Interviewer: The target is a C_GCAxxG_C_C family protein from Bacteroidia.

Target sequence: MKKVDESLSLFKSGNSCAQSILMPFGKEYFKNPEDSARLAAGFEAGIAFKGEVCGAVSGAVMAIGLKYGHSNPSEELSKEQLYKLTKEYLTTFESKCGSTVCNKLLNVDISTQEGIDHAISNNLFDKVCTNAIKTSAEILDGIFENNKEI

Starting minibinder: GERRVIEGRRLYIQLEDGRKMIYNARVVEIDGRRYFILAAHDGSAEIIRLRRPENAREAMRIIRRAERRMEQEDNRERARIVLRALERVERELR

Computed backbone of the complex, before any changes:
Amino acid sequence: MKKVDESLSLFKSGNSCAQSILMPFGKEYFKNPEDSARLAAGFEAGIAFKGEVCGAVSGAVMAIGLKYGHSNPSEELSKEQLYKLTKEYLTTFESKCGSTVCNKLLNVDISTQEGIDHAISNNLFDKVCTNAIKTSAEILDGIFENNKEI
Amino acid sequence: GERRVIEGRRLYIQLEDGRKMIYNARVVEIDGRRYFILAAHDGSAEIIRLRRPENAREAMRIIRRAERRMEQEDNRERARIVLRALERVERELR
Repeated sequence: MKKVDESLSLFKSGNSCAQSILMPFGKEYFKNPEDSARLAAGFEAGIAFKGEVCGAVSGAVMAIGLKYGHSNPSEELSKEQLYKLTKEYLTTFESKCGSTVCNKLLNVDISTQEGIDHAISNNLFDKVCTNAIKTSAEILDGIFENNKEI
Repeated sequence: GERRVIEGRRLYIQLEDGRKMIYNARVVEIDGRRYFILAAHDGSAEIIRLRRPENAREAMRIIRRAERRMEQEDNRERARIVLRALERVERELR
């Protein structure tokens, strides 16, 4: 649960949902750990506030790719494991949160001023996004623990 | 140059025209110098170079105090509280 707490603390400190997941779970795979934050930065609020894929989901998929991903197209077994674990993550997240899409999780269109107004008025970013981050990190913890590569 | 985030906080602010905005208030260090950055979700940002290293904690304290006062006030007054806090950081800690 240490990385789950780190993810929640990062979000409280103003990092995006995607950064809050990728930094704890992915930074060890970078020569420069701060590059994990750079990579995740554009995925905020469903990709630059477009309301698409939730940043907590994007961050997790990137972290799974860093740990289990293939860099050579001929690595068929790694590709199978990667897709299996990614689908397991997505299915579990959808089951627990209801959707992988930011606008659907919040039940507003955050690409509009009206949607931002509504989300802030009803504290949706703190309520919904904190739960998404916690859920995402917990799923990742489970996946990483159950599928150690070395 | 080296860049390091020292402290950060997410703020939800209602502007005078009624719009609500997400701001990230951060203190960062770039090549030994400290800056207070208030960045909005629309990409706009205010950047203030802090005169002394200890002003970083005071800048964040001013922002956290403003946030607590906003919780006690209606939406119209919240924008004024945050604006005064930013002006105070600019005036006293620049």

Designer: Every structure and outcome here is computed, with nothing measured at the bench.

Interviewer: Can mutating the binder's tyrosine 12 to methionine be regarded as beneficial?

Designer: No, it is predicted to be detrimental. Tyr12, on the first strand, lies against the target's Ile120, Phe125 and Asp126, and hydrogen-bonds to that aspartate. Methionine is hydrophobic but has no ring or hydroxyl, which may be the problem. This candidate can't be placed reliably on the target, so its contacts are unknown. The starting design remains the reference.

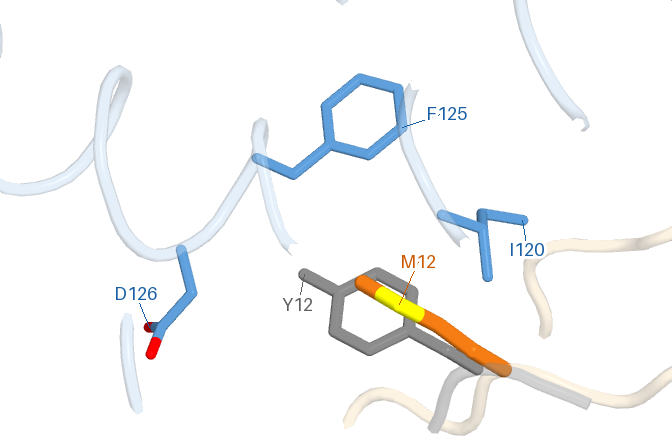
Tyrosine 12 to methionine beside the target's Ile120, Phe125 and Asp126, with the old side chain gray, the new one orange and target residues blue. These views use one predicted model apiece and draw its polar contacts as dashes; the description keeps to bonds found in a majority of the models.

Interviewer: Can a candidate taking lysine 20 to alanine out-bind the reference?

Designer: No, it falls short in the prediction. Lys20, on the second strand, makes backbone hydrogen bonds to the target's Gln113 and Asp117, rests against Asp117 and Ile120, and hydrogen-bonds to Ser121. Alanine presumably lacks the reach to cover that helical surface, though the modelled pose is too uncertain to show what survives. Lysine stays.

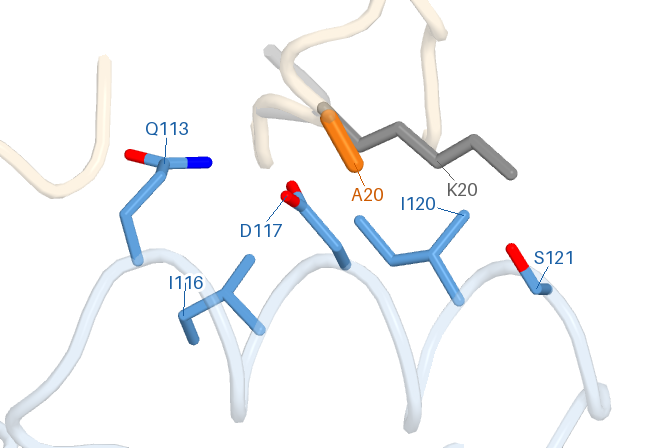
Lysine 20 to alanine, with the target's Gln113, Ile116, Asp117, Ile120 and Ser121.

Interviewer: Would tyrosine 12 to asparagine be a step backward?

Designer: Yes, predicted binding worsens sharply. Asparagine can form hydrogen bonds, but it is probably too short and polar to replace a ring lying across the target's Ile120 and Phe125. Again no dependable pose emerges, so the reference is unchanged.

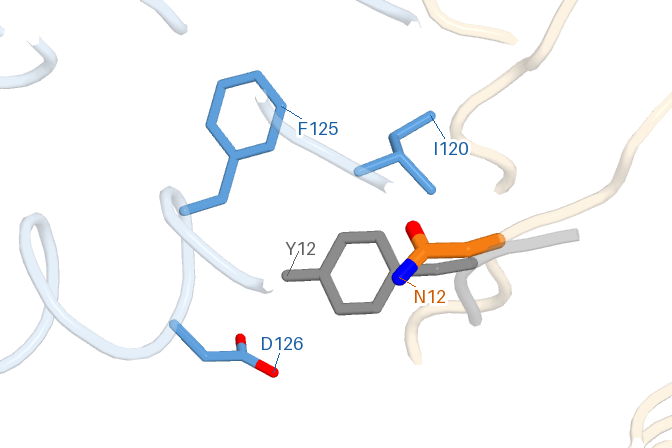
Tyrosine 12 to asparagine, with the target's Ile120, Phe125 and Asp126.

Interviewer: Is there any binding benefit from glutamine 72 to aspartate?

Designer: Yes, a large predicted benefit. Gln72 sits in a binder loop and has no lasting contact with the target. Asp72 ends up near the target's Asp126, which should be repulsive and so doesn't explain the gain. Elsewhere, the binder's Arg78 gains a salt bridge to Asp126, while Lys20 stops resting against the target's Asp117. The benefit may be indirect, through that salt bridge. This candidate becomes the reference.

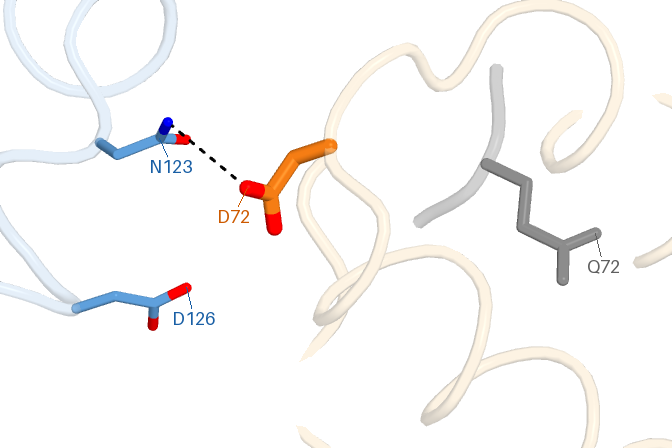
Glutamine 72 to aspartate near the target's Asn123 and Asp126, with the old binder laid onto the new pose.

Interviewer: Where does a candidate with histidine 41 to tyrosine and aspartate 72 to proline land relative to the reference?

Designer: Below it, by prediction. At loop position 41, both histidine and tyrosine lean on the target's Phe49. Pro72 removes the like-charge pairing with the target's Asp126 but makes no stable contact itself, and the binder's Lys20 settles back against Asp117. Those contacts don't account for the decline, and neither mutation can be blamed alone. Both are dropped.

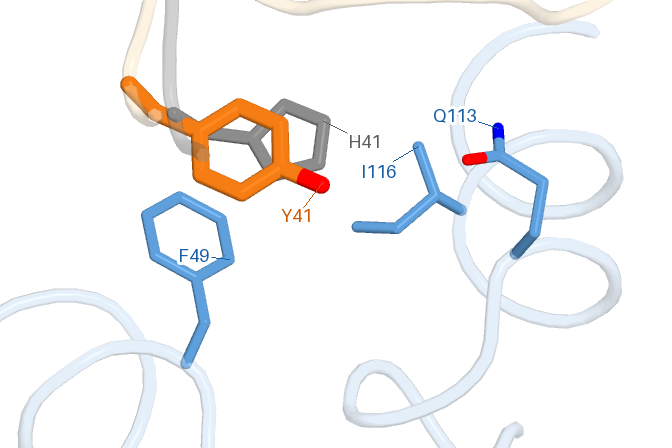
Histidine 41 to tyrosine, with the target's Phe49, Gln113 and Ile116.

Interviewer: Should arginine 9 to methionine be avoided?

Designer: No, it boosts predicted binding. Arg9, on the first strand, hydrogen-bonds to the target's Ser13. Met9 has a backbone-to-backbone hydrogen bond with Ser13 and also lies against the target's Lys12. An uncharged, flexible side chain plausibly suits that lysine's hydrocarbon stem better than another positive charge does. Nearby, the binder's Arg10 gains a backbone-to-backbone bond with Lys12, and its Asn24 touches the target's Gly14 and bonds to that backbone. Met9 joins Asp72 in the reference.

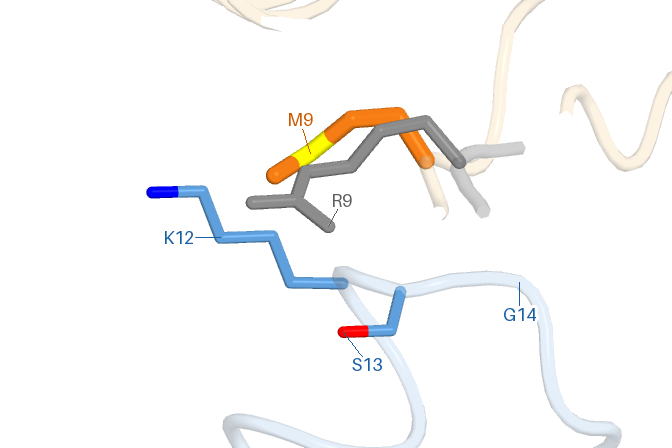
Arginine 9 to methionine, with the target's Lys12, Ser13 and Gly14.

Interviewer: Can arginine 10 to asparagine be regarded as helpful?

Designer: No, it is computed to be strongly detrimental. Arg10, also on the first strand, hydrogen-bonds to the backbone of the target's Phe11 and Asn15, lies along Phe11 and Gly14, and pairs backbones with Lys12. Asn10 keeps only the contact with Gly14. The binder's Asn24 also stops pressing on Gly14, and its Arg78 comes away from Lys12. Arginine's length and hydrogen-bond donors seem to anchor this region, so it stays.

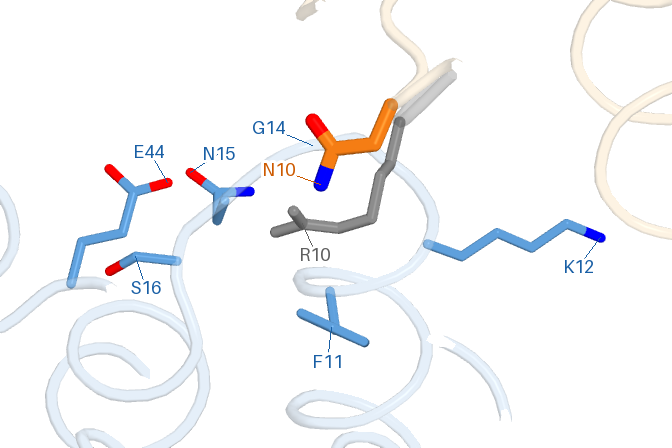
Arginine 10 to asparagine, with the target's Phe11, Lys12, Gly14, Asn15, Ser16 and Glu44.

Interviewer: Can the valine 5 to isoleucine candidate out-bind the reference?

Designer: No, the prediction is about a tie. Position 5 is on the first strand, but neither side chain keeps contact with the target, so an extra carbon probably has little to act on. Valine is retained.

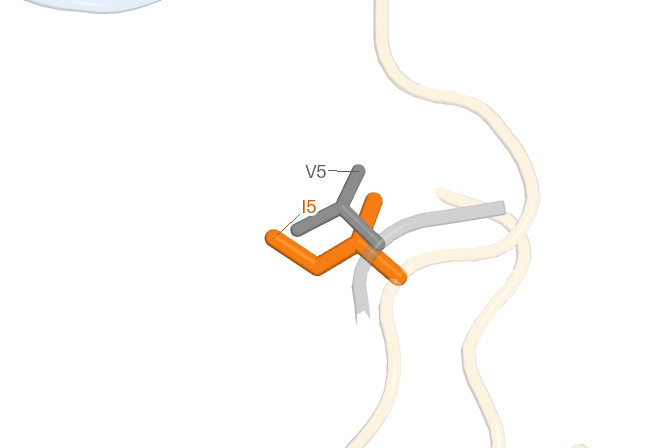
Valine 5 to isoleucine, with no target residue close enough to be drawn.

Interviewer: Would glycine 8 to serine, together with arginine 26 to glutamine, set the binder back?

Designer: No, it is a predicted step forward. Gly8, on the first strand, only grazes the target's Ser13, whereas Ser8 nestles against it and hydrogen-bonds to its backbone. On the second strand, Arg26 merely brushes the target's Ser13, Gly14 and Asn15, and Gln26 has no persistent contact. The binder's Asn24 loses its hold on Gly14. The serine's new bond is a tempting explanation, but the mutations arrive together and the credit can't be divided. Both enter the reference.

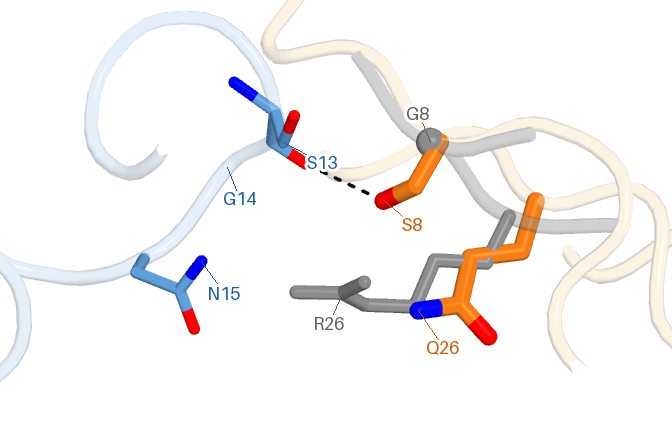
Glycine 8 to serine and arginine 26 to glutamine, with the target's Ser13, Gly14 and Asn15.

Interviewer: Does any benefit come from serine 8 to leucine?

Designer: None. It's a major liability in the prediction. Leu8 still touches the target's Ser13, but the hydrogen bond to its backbone is gone. The binder's Asp74 also moves away from the target's Asp126, yet easing that like-charge pairing doesn't rescue the candidate. A bulky, oily side chain seems a poor match for this polar spot. Ser8 stays.

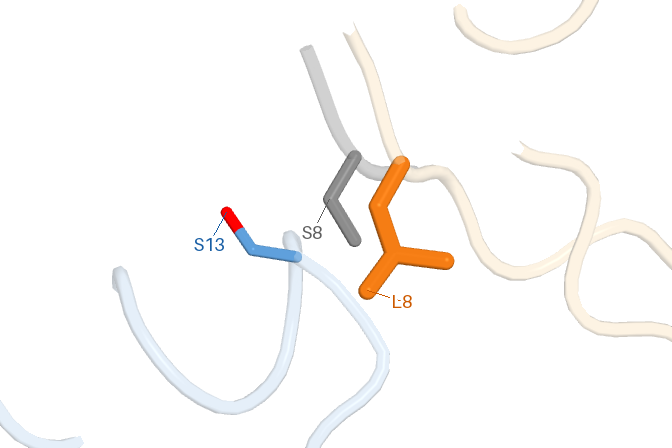
Serine 8 to leucine, beside the target's Ser13.

Interviewer: Where does serine 8 to threonine land?

Designer: Below the reference in predicted binding. Thr8 preserves the hydrogen bond to the backbone of the target's Ser13 but loses serine's snug contact with that residue. The added methyl group may hinder a close fit, so the reference keeps serine.

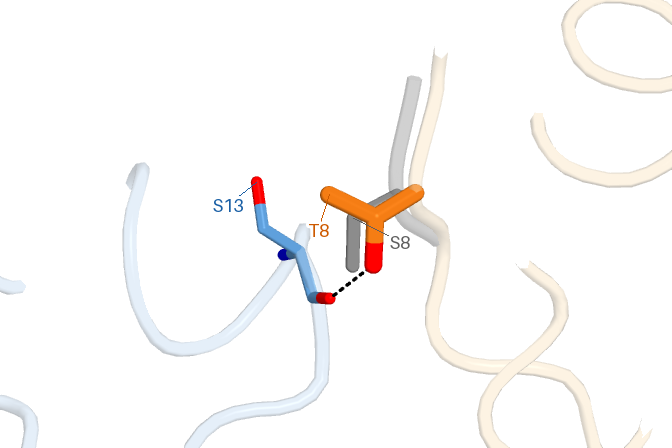
Serine 8 to threonine, beside the target's Ser13.

Interviewer: Should arginine 10 to glutamine be avoided?

Designer: Yes, predicted binding drops. Gln10 retains the backbone pairing with the target's Lys12 and the contact with Gly14, which may be why it costs less than asparagine. It still loses arginine's hold on Phe11 and Asn15. The binder's Ser8 also sits less closely against Ser13, and Tyr12 lets go of the target's Asp126. Arg10 remains.

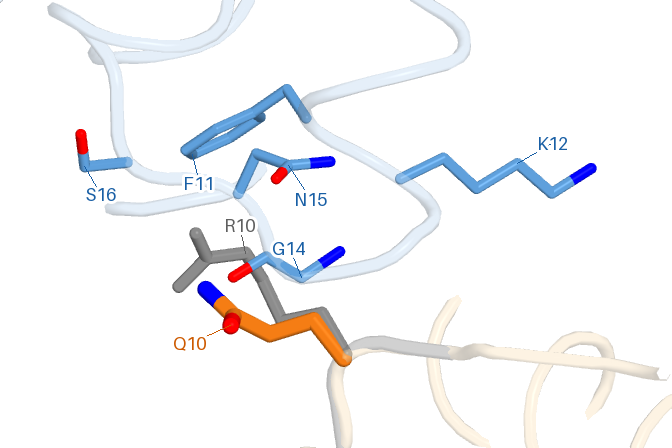
Arginine 10 to glutamine, with the target's Phe11, Lys12, Gly14, Asn15 and Ser16.

Interviewer: Can arginine 10 to proline, paired with arginine 78 to asparagine, be considered beneficial?

Designer: No, the pair is predicted to be highly detrimental. Proline has no backbone hydrogen to donate, and Pro10 is left touching only the target's Gly14. Arg78, on the binder's second helix, rests against the target's Lys12 and forms the salt bridge with Asp126, and Asn78 does neither. The binder's Ser8, Met9 and Tyr12 lose close contacts too. Its Ile22 gains contact with the target's Ile120, and its Asn24 bonds to the backbone of Gly14, but that apparently can't compensate. Each arginine's share of the loss is unknown, and both are kept.

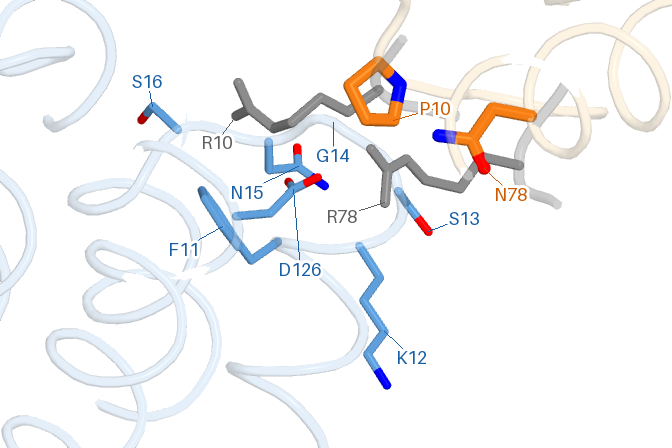
Arginine 10 to proline and arginine 78 to asparagine, with the target's Phe11 through Ser16 and Asp126.

Interviewer: Can a candidate taking tyrosine 12 to glutamine bind better than the reference?

Designer: No, it is predicted to fall far short. Gln12 still touches the target's Ile120 and hydrogen-bonds to Asp126, but no longer lies against Phe125 or Asp126. Elsewhere, the binder's Arg10 gains a bond to the backbone of the target's Gly14, and Asp74 moves away from Asp126. Taken with methionine and asparagine, this suggests that tyrosine's broad ring supplies something a hydrogen bond or a flexible chain cannot. Tyr12 stays.

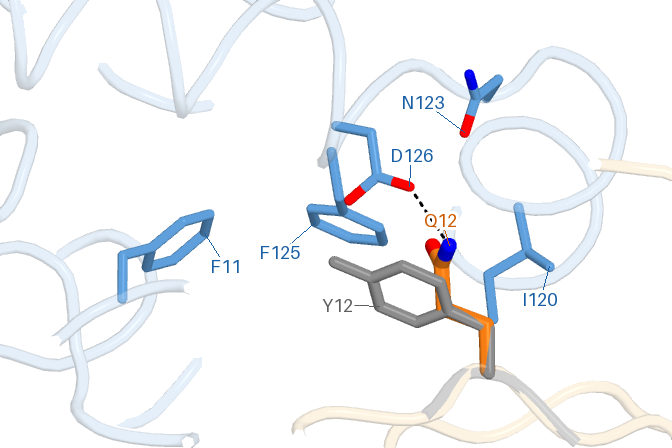
Tyrosine 12 to glutamine, with the target's Phe11, Ile120, Asn123, Phe125 and Asp126.

Interviewer: Would serine 8 to histidine be a step backward?

Designer: Yes, modelled binding worsens greatly. His8 keeps both the contact with the target's Ser13 and the bond to its backbone. The losses lie around the target's Lys12, where the binder's Met9 and Arg78 come away and Arg10 loses its backbone pairing. The larger ring may nudge the strand out of position. Serine is kept.

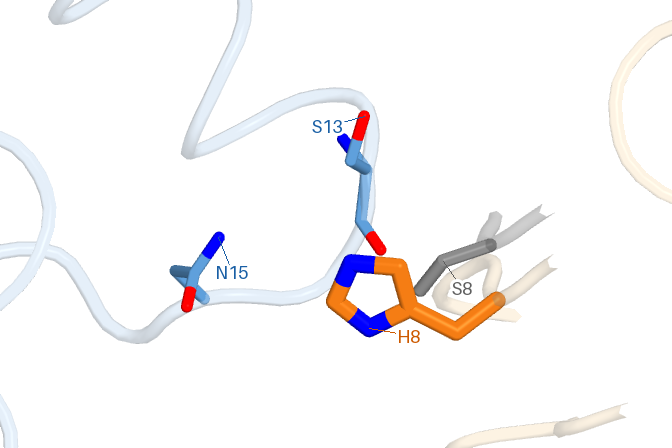
Serine 8 to histidine, with the target's Ser13 and Asn15.

Interviewer: Which design comes out best overall?

Designer: The one carrying Ser8, Met9, Gln26 and Asp72. It is predicted to bind far better than the start, with a confidently modelled interface.

Final sequence: GERRVIESMRLYIQLEDGRKMIYNAQVVEIDGRRYFILAAHDGSAEIIRLRRPENAREAMRIIRRAERRMEDEDNRERARIVLRALERVERELR

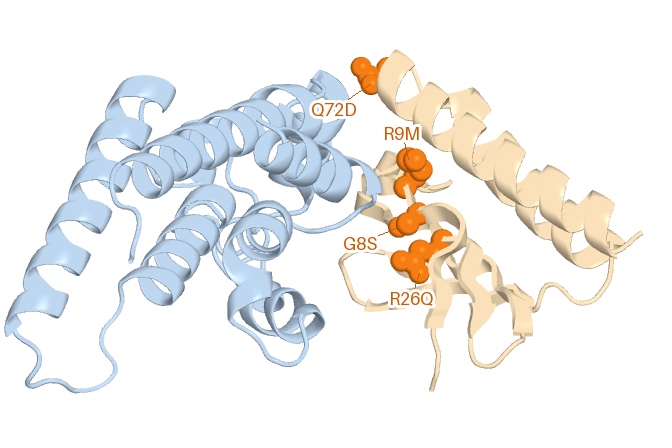
The whole final complex, with the target pale blue, the binder pale orange and side chains that differ from the start as orange spheres.

Interviewer: What does this target want from a binder?

Designer: Along the target's Phe11 to Asn15, the predictions favor a small hydrogen-bonding serine at binder position 8, an uncharged methionine at 9, and a long arginine at 10 that reaches the target's backbone. At the patch around Ile120, Phe125 and Asp126, they favor tyrosine at 12 for its ring and hydroxyl, with lysine at 20 spanning the adjoining helix. The binder's Ile22 and His41 cover the target's Phe49, though neither is varied alone.

They also favor aspartate at 72, which in the final model hydrogen-bonds to the target's Asn123 despite the nearby negative charge, and whose arrival brings the salt bridge from binder Arg78 to Asp126. They count against anything larger than serine at 8, shorter side chains at 10 or 20, and giving up the aromatic ring at 12.